Designing a nanobody against a DUF1540 protein

A loop phenylalanine, with a leucine and an aspartate shortly before it in the chain, marks the site studied here on a DUF1540 domain-containing protein from Micrococcales. All structures and binding outcomes below are computed, and none is measured.

Target sequence: MPVSIGLPIVSSCSVESCGYNHDGCHAGAISVGGAHGACHTFVDTESKGGADATAAVGACSLEECQHNENLMCTADSIAVGGSTDVADCLTFAARV

Starting nanobody: EVQLVESGGGLVQAGGSLRLSCVASGITISNHRMAWYRQPPGNERDWVATIIETSLYYADSVKGRFTVSRDNAKNTLYLQMNSLEPEDTATYYCWDHDARIWGQGTLVTVSS

Modelled complex:
């Protein structure tokens, strides 16, 4: 039985200090976790690197997000941002 | 008691505009990460817009049409919705990420 697992892309990331962020996220795949939905793939470096394609969301440990099914994100895409040294999933939606 | 109360929803024709308000009581939201979400009938709550301090972030589906803003003197978050489409029909919720509180929602119906 085929199972279609559409991995969401990181449609935008505003965290300019991240080494994967150059005209969007190029980390290949990111992991989201922590109490507030932080991007655990964030790397604070002046180098710019990564894959040739926009990153996908490879895993998410935020079970309290209503888009989380079986530790995977089911959103169409996510946006990453934050106010300081933090790269958070802005798409996070707490379960009611 | 701490709560967020949304208002301003209603029935509007496609192409029209509405402004939603979210009034906070029992907490001050001026330095909080605040966001709008929407829940179409039978679906999950989808992120719409976020304000962090003065930085504004939008879902791709609403970018250019919706504007989030905050009036700190009134302790109120706003969502200005322009060029509304039938696909924008949903219950709109205010979310205070710092306090982890949802509002109760306001229904927006966009007719064609």
């Amino acid at each position: 039985m085929p199972v279609s697992i559409g991995l969401p892309i990181v449609s935008s990331c505003s965290v300019e200090s991240c080494g994967y962020n150059h005209d969007g996220c190029h980390a290949g795949a990111i992991s989201v976790g922590g109490a507030h939905g932080a991007c655990h793939t964030f790397v604070d470096t002046e180098s710019k690197g990564g894959a040739d394609a926009t990153a996908a969301v490879g895993a998410c440990s935020l079970e309290e997000c209503q888009h989380n099914e079986n530790l995977m994100c089911t959103a169409d895409s996510i946006a990453v941002g934050g106010s300081t040294d933090v790269a958070d999933c802005l798409t996070f939606a707490a379960r009611v | 008691e701490v709560q967020l109360v949304e208002s301003g929803g209603g029935l509007v024709q496609a192409g029209g505009s509405l402004r939603l308000s979210c009034v906070a009581s029992g907490i001050t939201i001026s330095n909080h990460r605040m966001a709008w979400y929407r829940q179409p009938p039978g679906n999950e709550r989808d992120w719409v817009a976020t304000i962090i301090e003065t930085s504004l972030y939008y879902a791709d589906s609403v970018k250019g049409r919706f504007t989030v803003s905050r009036d700190n003197a009134k302790n109120t978050l706003y969502l200005q919705m322009n060029s509304l489409e039938p696909e924008d029909t949903a219950t709109y919720y205010c979310w205070d990420h710092d306090a982890r509180i949802w509002g109760q929602g306001t229904l927006v119906t966009v007719s064609s």

Numbering is sequential along each chain and follows no antibody scheme. At the start, the nanobody's CDR1 loop reaches target Asp88, CDR2 lies against target Gly82 and Leu90, and CDR3 meets target His36, Phe92 and Ala94. Its framework also touches the target. Every substitution is in the binder, and each mutant is made from and compared with the current lead, the best design so far.

1. Q: What does R33L/W95V/R100Q do to the starting design? A: Predicted affinity falls sharply, and the starting design stays. In the current lead, binder Arg33 forms a salt bridge with target Asp88, Trp95 rests on target Ala94, and Arg100 hydrogen-bonds to target Ala35 and His36. The mutant cannot be placed reliably, so lost charge and lost bulk are both possible causes.

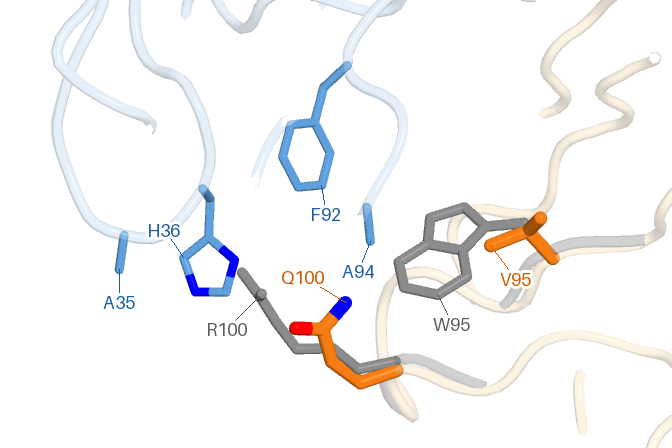
R100Q and W95V near target Ala35, His36, Phe92 and Ala94, with old side chains gray, new ones orange and target residues blue. Dashes in these pictures mark polar contacts in a single prediction; only those that persist from model to model count as bonds in the text.

2. Q: How does T50S/I52V/Y57F fare in CDR2? A: It brings a large fall in predicted affinity and is dropped. Binder Thr50 grazes target Leu90, Tyr57 lies against that leucine, and Ile52 meets target Gly82. Each substitution removes just a methyl or hydroxyl group, yet no dependable binding mode remains. Together they may leave the loop fitting too loosely.

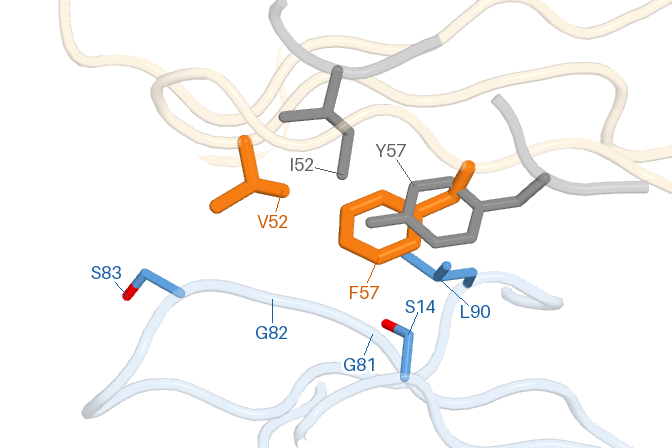
Y57F and I52V beside target Ser14, Gly81, Gly82, Ser83 and Leu90.

3. Q: What follows from R33F/R100S? A: Predicted affinity falls steeply, leaving the current lead in place. Phenylalanine cannot reproduce binder Arg33's salt bridge to target Asp88 or its hydrogen bond to the target Cys89 backbone. Serine may also be too short to reach target His36. These are inferences, since the mutant's position is uncertain.

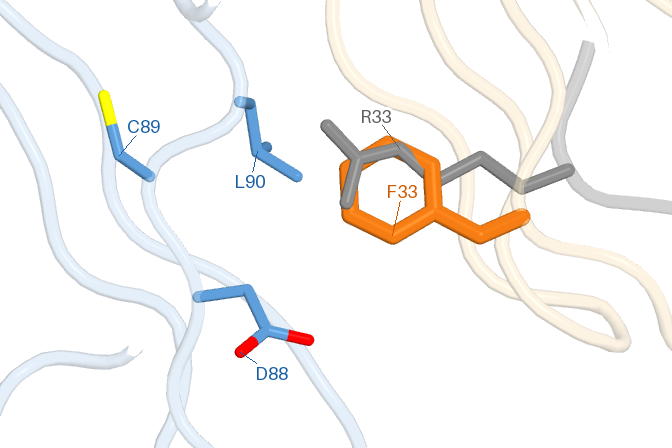
R33F with target Asp88, Cys89 and Leu90.

4. Q: What if the same arginines become lysines, in R33K/R100K? A: Predicted affinity falls far, and the mutant is set aside. No convincing complex emerges even though the positive charges remain. Arginine's longer reach and flat, hydrogen-bonding tip probably matter at one position or both, facing target Asp88 or target Ala35 and His36.

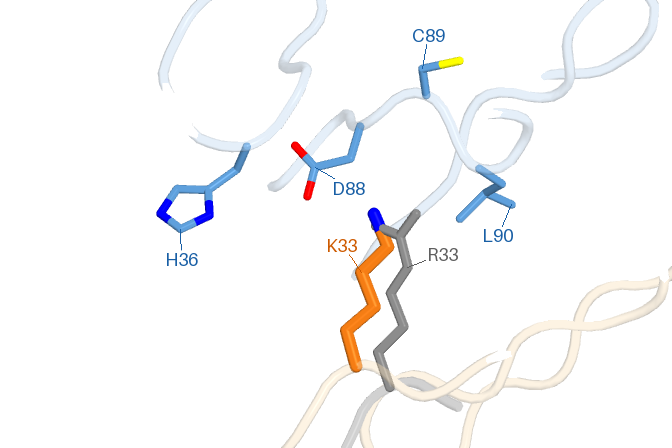
R33K near target His36, Asp88, Cys89 and Leu90.

5. Q: What is the effect of T50W/R100F? A: Predicted affinity rises, and this mutant becomes the current lead. Where threonine only grazed target Leu90, binder Trp50 lies against it and hydrogen-bonds to its backbone. Binder Phe100 trades arginine's hydrogen bonds for packing against target His36 and Phe92. Binder Trp95 also gains contact with target Phe92, and His97 a backbone hydrogen bond to target His36. Aromatic rings seem to suit these surfaces, though neither substitution can be credited alone.

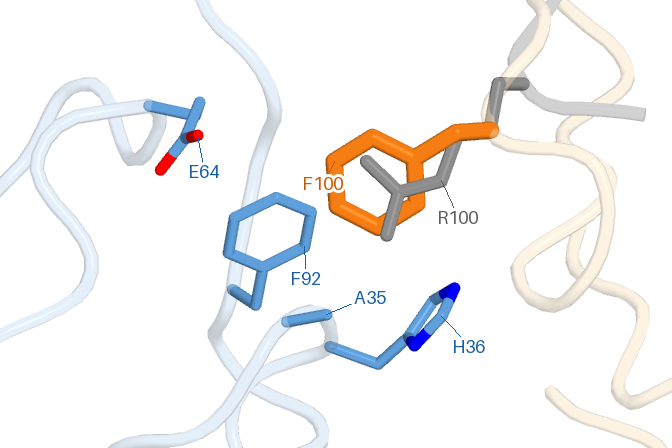
R100F among target Ala35, His36, Glu64 and Phe92.

6. Q: How does W95L/H97E compare? A: Predicted affinity falls heavily, so neither substitution is kept. Binder Trp95 covers target Phe92 and Ala94, while His97 hydrogen-bonds with target His36 and touches target Phe92. The mutant has no trustworthy placement. Removing these rings and putting a charge beside a phenylalanine plausibly disrupts the aromatic cluster.

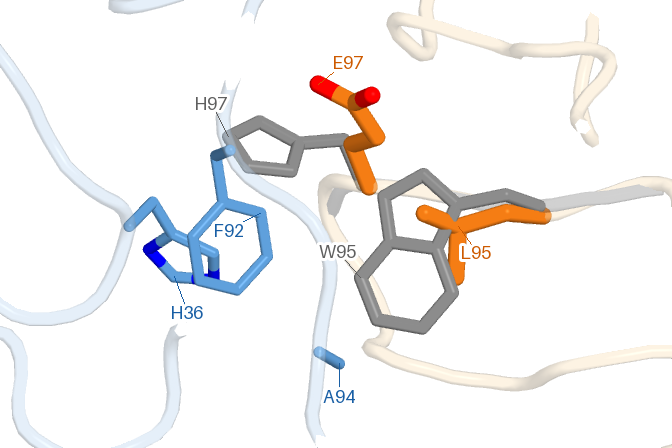
H97E and W95L with target His36, Phe92 and Ala94.

7. Q: Where does I52T/Y57W/F100L leave the design? A: Predicted affinity falls far below that of the current lead, which stays. Binder Ile52 and Tyr57 fit against the target's Gly81 to Ser83 loop, where a polar threonine or a bulkier tryptophan may sit poorly. Leucine also removes the ring facing target His36 and Phe92. Without a reliable complex, these effects cannot be separated.

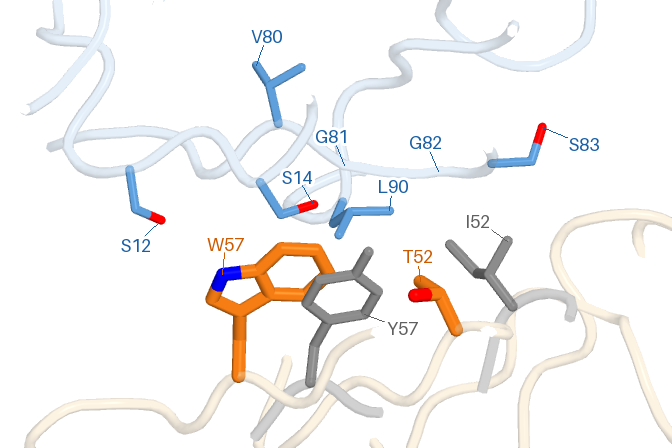
Y57W and I52T near target Ser14, Gly81, Gly82, Ser83 and Leu90.

8. Q: What happens with R33F/W50L? A: A steep fall in predicted affinity rules it out. Phenylalanine has no charge to pair with target Asp88, and leucine lacks the broad ring and hydrogen-bond donor that binder Trp50 offers target Leu90. Either loss could explain why the mutant finds no clear binding mode.

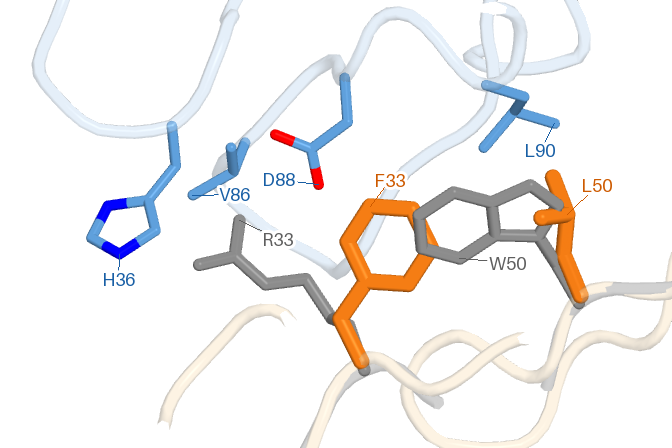
R33F and W50L beside target His36, Val86, Asp88 and Leu90.

9. Q: And what of I52L/F100L? A: Predicted affinity falls, and the current lead stands. Binder residue 52 shifts from target Gly82 and Ser83 to Gly81 and Gly82. Binder Leu100 still touches target His36 but loses Phe92, a plausible cost. The fall is milder than in mutant 7, which shares F100L, suggesting that I52T or Y57W does extra harm there.

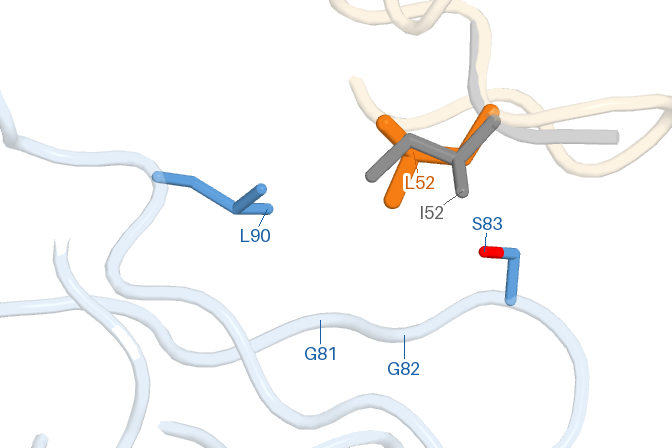
I52L with target Gly81, Gly82, Ser83 and Leu90.

10. Q: What comes of R33L/H97Y/D98L? A: Predicted affinity falls sharply, and nothing carries forward. The mutant, which cannot be positioned with confidence, gives up the charge facing target Asp88 and puts a larger ring where binder His97 meets target His36 and Phe92. Binder Asp98 only brushes target His36, making its replacement a less obvious cause.

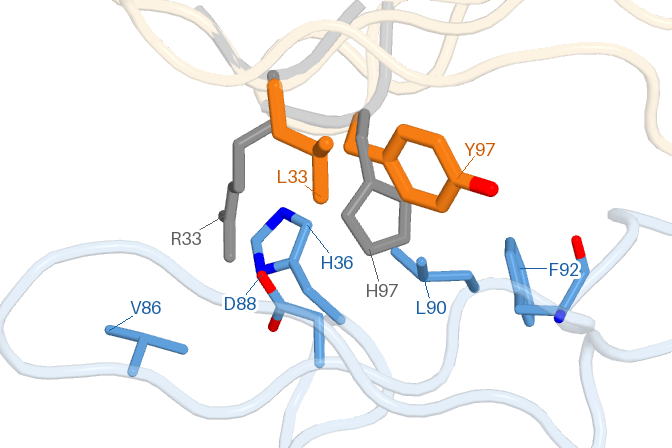
H97Y and R33L near target His36, Asp88, Leu90 and Phe92.

11. Q: What does S55E do alone? A: Predicted affinity is about level, so the current lead keeps its serine. Binder Ser55 has no consistent contact with the target, and glutamate just skims target Gly82. The position appears to lie at the rim, where a charged side chain can remain in water.

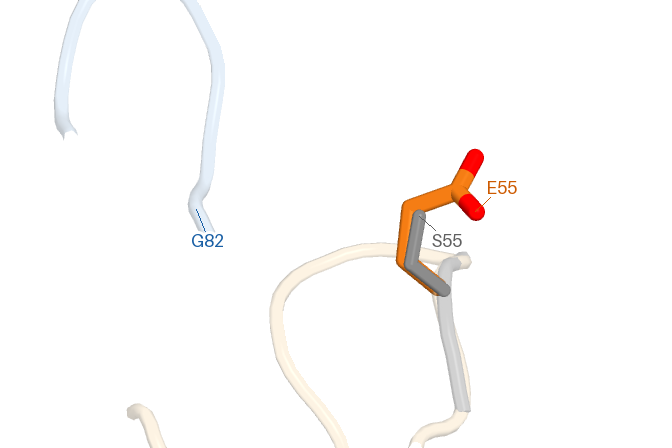
S55E next to target Gly82.

12. Q: How does Y57F fare by itself? A: Predicted affinity rises, making this the current lead. Binder Tyr57 hydrogen-bonds to target Ser14 and the Gly82 backbone. Phenylalanine gives up that bonding but nestles against target Ser14, Gly81, Gly82 and Leu90, while binder Phe100 gains contact with target Glu64. The hydroxyl's bonds may not have repaid the cost of shedding water. Mutant 2's fall therefore probably reflects its other substitutions or its different background.

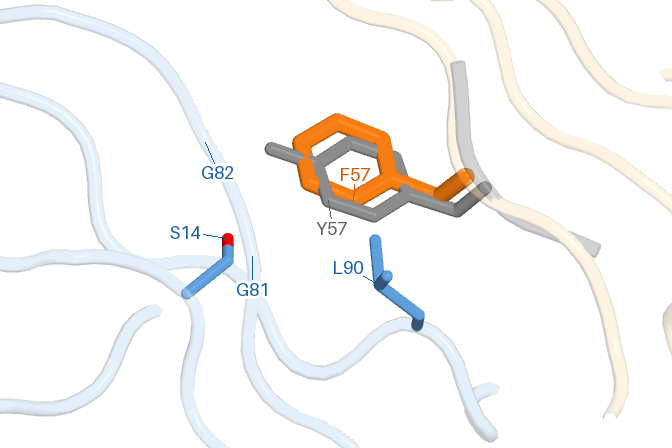
Y57F among target Ser14, Gly81, Gly82 and Leu90.

13. Q: What results from R33L/D98H? A: Predicted affinity falls greatly, and the mutant is discarded. Binder Arg33's salt bridge to target Asp88 becomes impossible, and no credible complex remains. Since binder Asp98 hardly reaches target His36, the arginine is the likelier loss, although D98H is not tested alone.

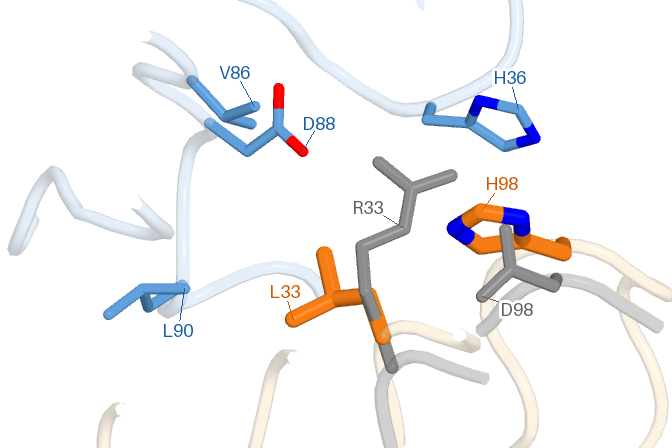
R33L and D98H with target His36, Val86, Asp88 and Leu90.

14. Q: How does the design respond to W50L/W95V/H97Y? A: Its predicted affinity falls steeply, so the current lead holds. The binder's tryptophans cover target Leu90, Phe92 and Ala94, and smaller side chains would probably leave gaps there. Tyrosine may also crowd target His36. The mutant's placement is too uncertain to confirm either idea.

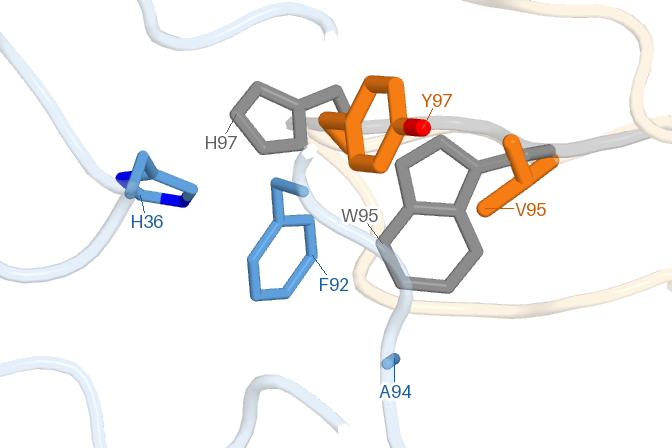
H97Y and W95V beside target His36, Phe92 and Ala94.

15. Q: What does S55E/F57M/D98E bring? A: Predicted affinity rises, and all three substitutions enter the current lead. Binder Glu55 lies along target Gly82 and Ser83, where serine scarcely reached. Met57 keeps target Gly81, Gly82 and Leu90 but leaves Ser14, and Glu98, like aspartate, only brushes target His36. Binder Arg33 gains contact with target His36, and Trp47 with target Ala79. Because S55E alone was neutral earlier, flexible methionine may help the loop settle, but the credit cannot be divided.

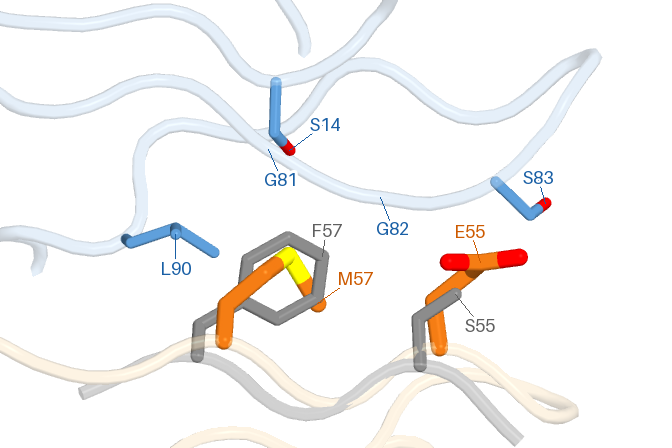
F57M and S55E near target Ser14, Gly81, Gly82, Ser83 and Leu90.

16. Q: Which way does E55D/F100Y move things? A: Predicted affinity falls, and the pair is not retained. The shorter binder Asp55 keeps target Ser83 but loses Gly82. Binder Tyr100 preserves phenylalanine's contacts and adds a hydrogen bond to the target Ala35 backbone. Lost reach, or the cost of burying a hydroxyl, may outweigh that bond.

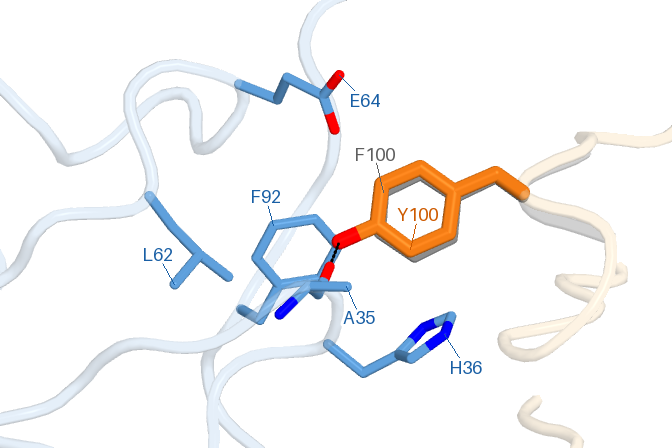
F100Y with target Ala35, His36, Leu62, Glu64 and Phe92.

17. Q: What about E98Q/F100A? A: The fall in predicted affinity is large, and the current lead remains. Binder Phe100 rests against target His36, Glu64 and Phe92, a surface that alanine's methyl group could hardly span. With binder Glu98 making so little contact, the missing ring more readily explains the lack of a well-defined complex.

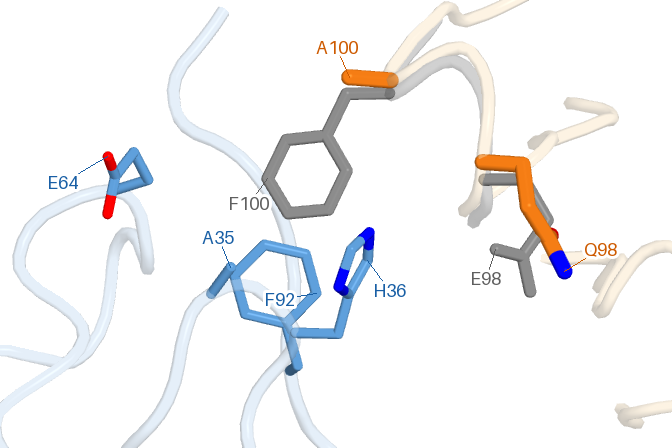
F100A and E98Q beside target Ala35, His36, Glu64 and Phe92.

18. Q: How does W50V/W95Y/H97S turn out? A: Predicted affinity falls heavily, so the mutant goes no further. All three side chains shrink, at binder position 50 over target Leu90 and at positions 95 and 97 around target Phe92. No reliable arrangement is found, perhaps because packing thins in both regions at once.

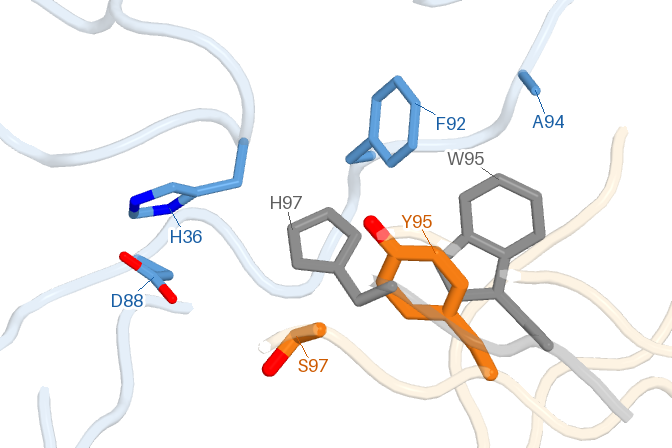
H97S and W95Y near target His36, Asp88, Phe92 and Ala94.

19. Q: What is the outcome of W95M/E98D/F100Y? A: Predicted affinity falls sharply, and the current lead is unchanged. The mutant cannot be placed securely, although binder Asp98 and Tyr100 each appear in earlier modelled complexes. Suspicion therefore rests on methionine, which lacks the flat face that binder Trp95 presents to target Phe92 and Ala94, or on the combination.

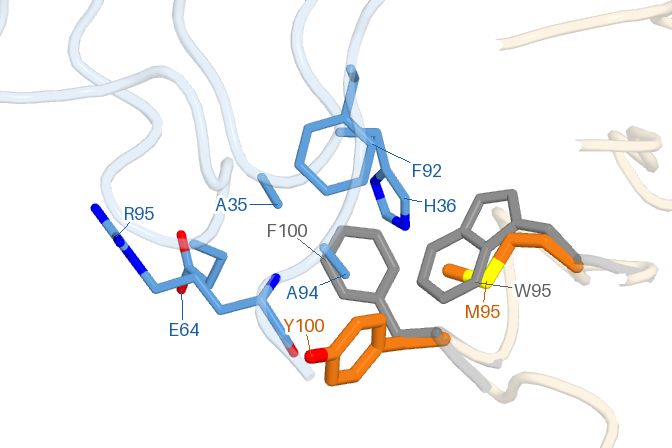
F100Y and W95M with target Ala35, His36, Glu64, Phe92 and Ala94.

The best design overall is mutant 15, which carries T50W/S55E/Y57M/D98E/R100F relative to the start. Its predicted affinity is far higher than the starting design's, and its interface is modelled with moderate confidence.

Final nanobody: EVQLVESGGGLVQAGGSLRLSCVASGITISNHRMAWYRQPPGNERDWVAWIIETELMYADSVKGRFTVSRDNAKNTLYLQMNSLEPEDTATYYCWDHEAFIWGQGTLVTVSS

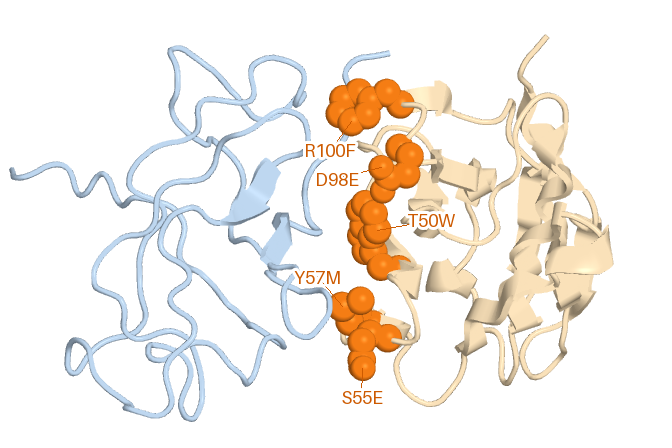
The whole final complex, with the target pale blue, the binder pale orange and side chains that differ from the start as orange spheres.

The predictions favor aromatic cover for target Leu90, Phe92 and His36, supplied by binder Trp50, Trp95, His97 and Phe100, alongside Arg33 paired with target Asp88. Every mutant that replaces Arg33, Trp50, Trp95 or His97 loses much predicted affinity, though none changes one of them alone. The binder's framework residues Tyr37, Arg45, Trp47 and Trp102 add packing and backbone hydrogen bonds, but are never varied.

Against the target's Gly81 to Ser83 loop, the predictions favor isoleucine at binder position 52 and a nonpolar phenylalanine or methionine at 57, the latter together with glutamate at 55. Binder position 98 is peripheral and accepts aspartate or glutamate. The predictions argue against shrinking the aromatic side chains, treating lysine as equivalent to arginine, and assuming that an extra hydrogen bond is worth more than close nonpolar packing.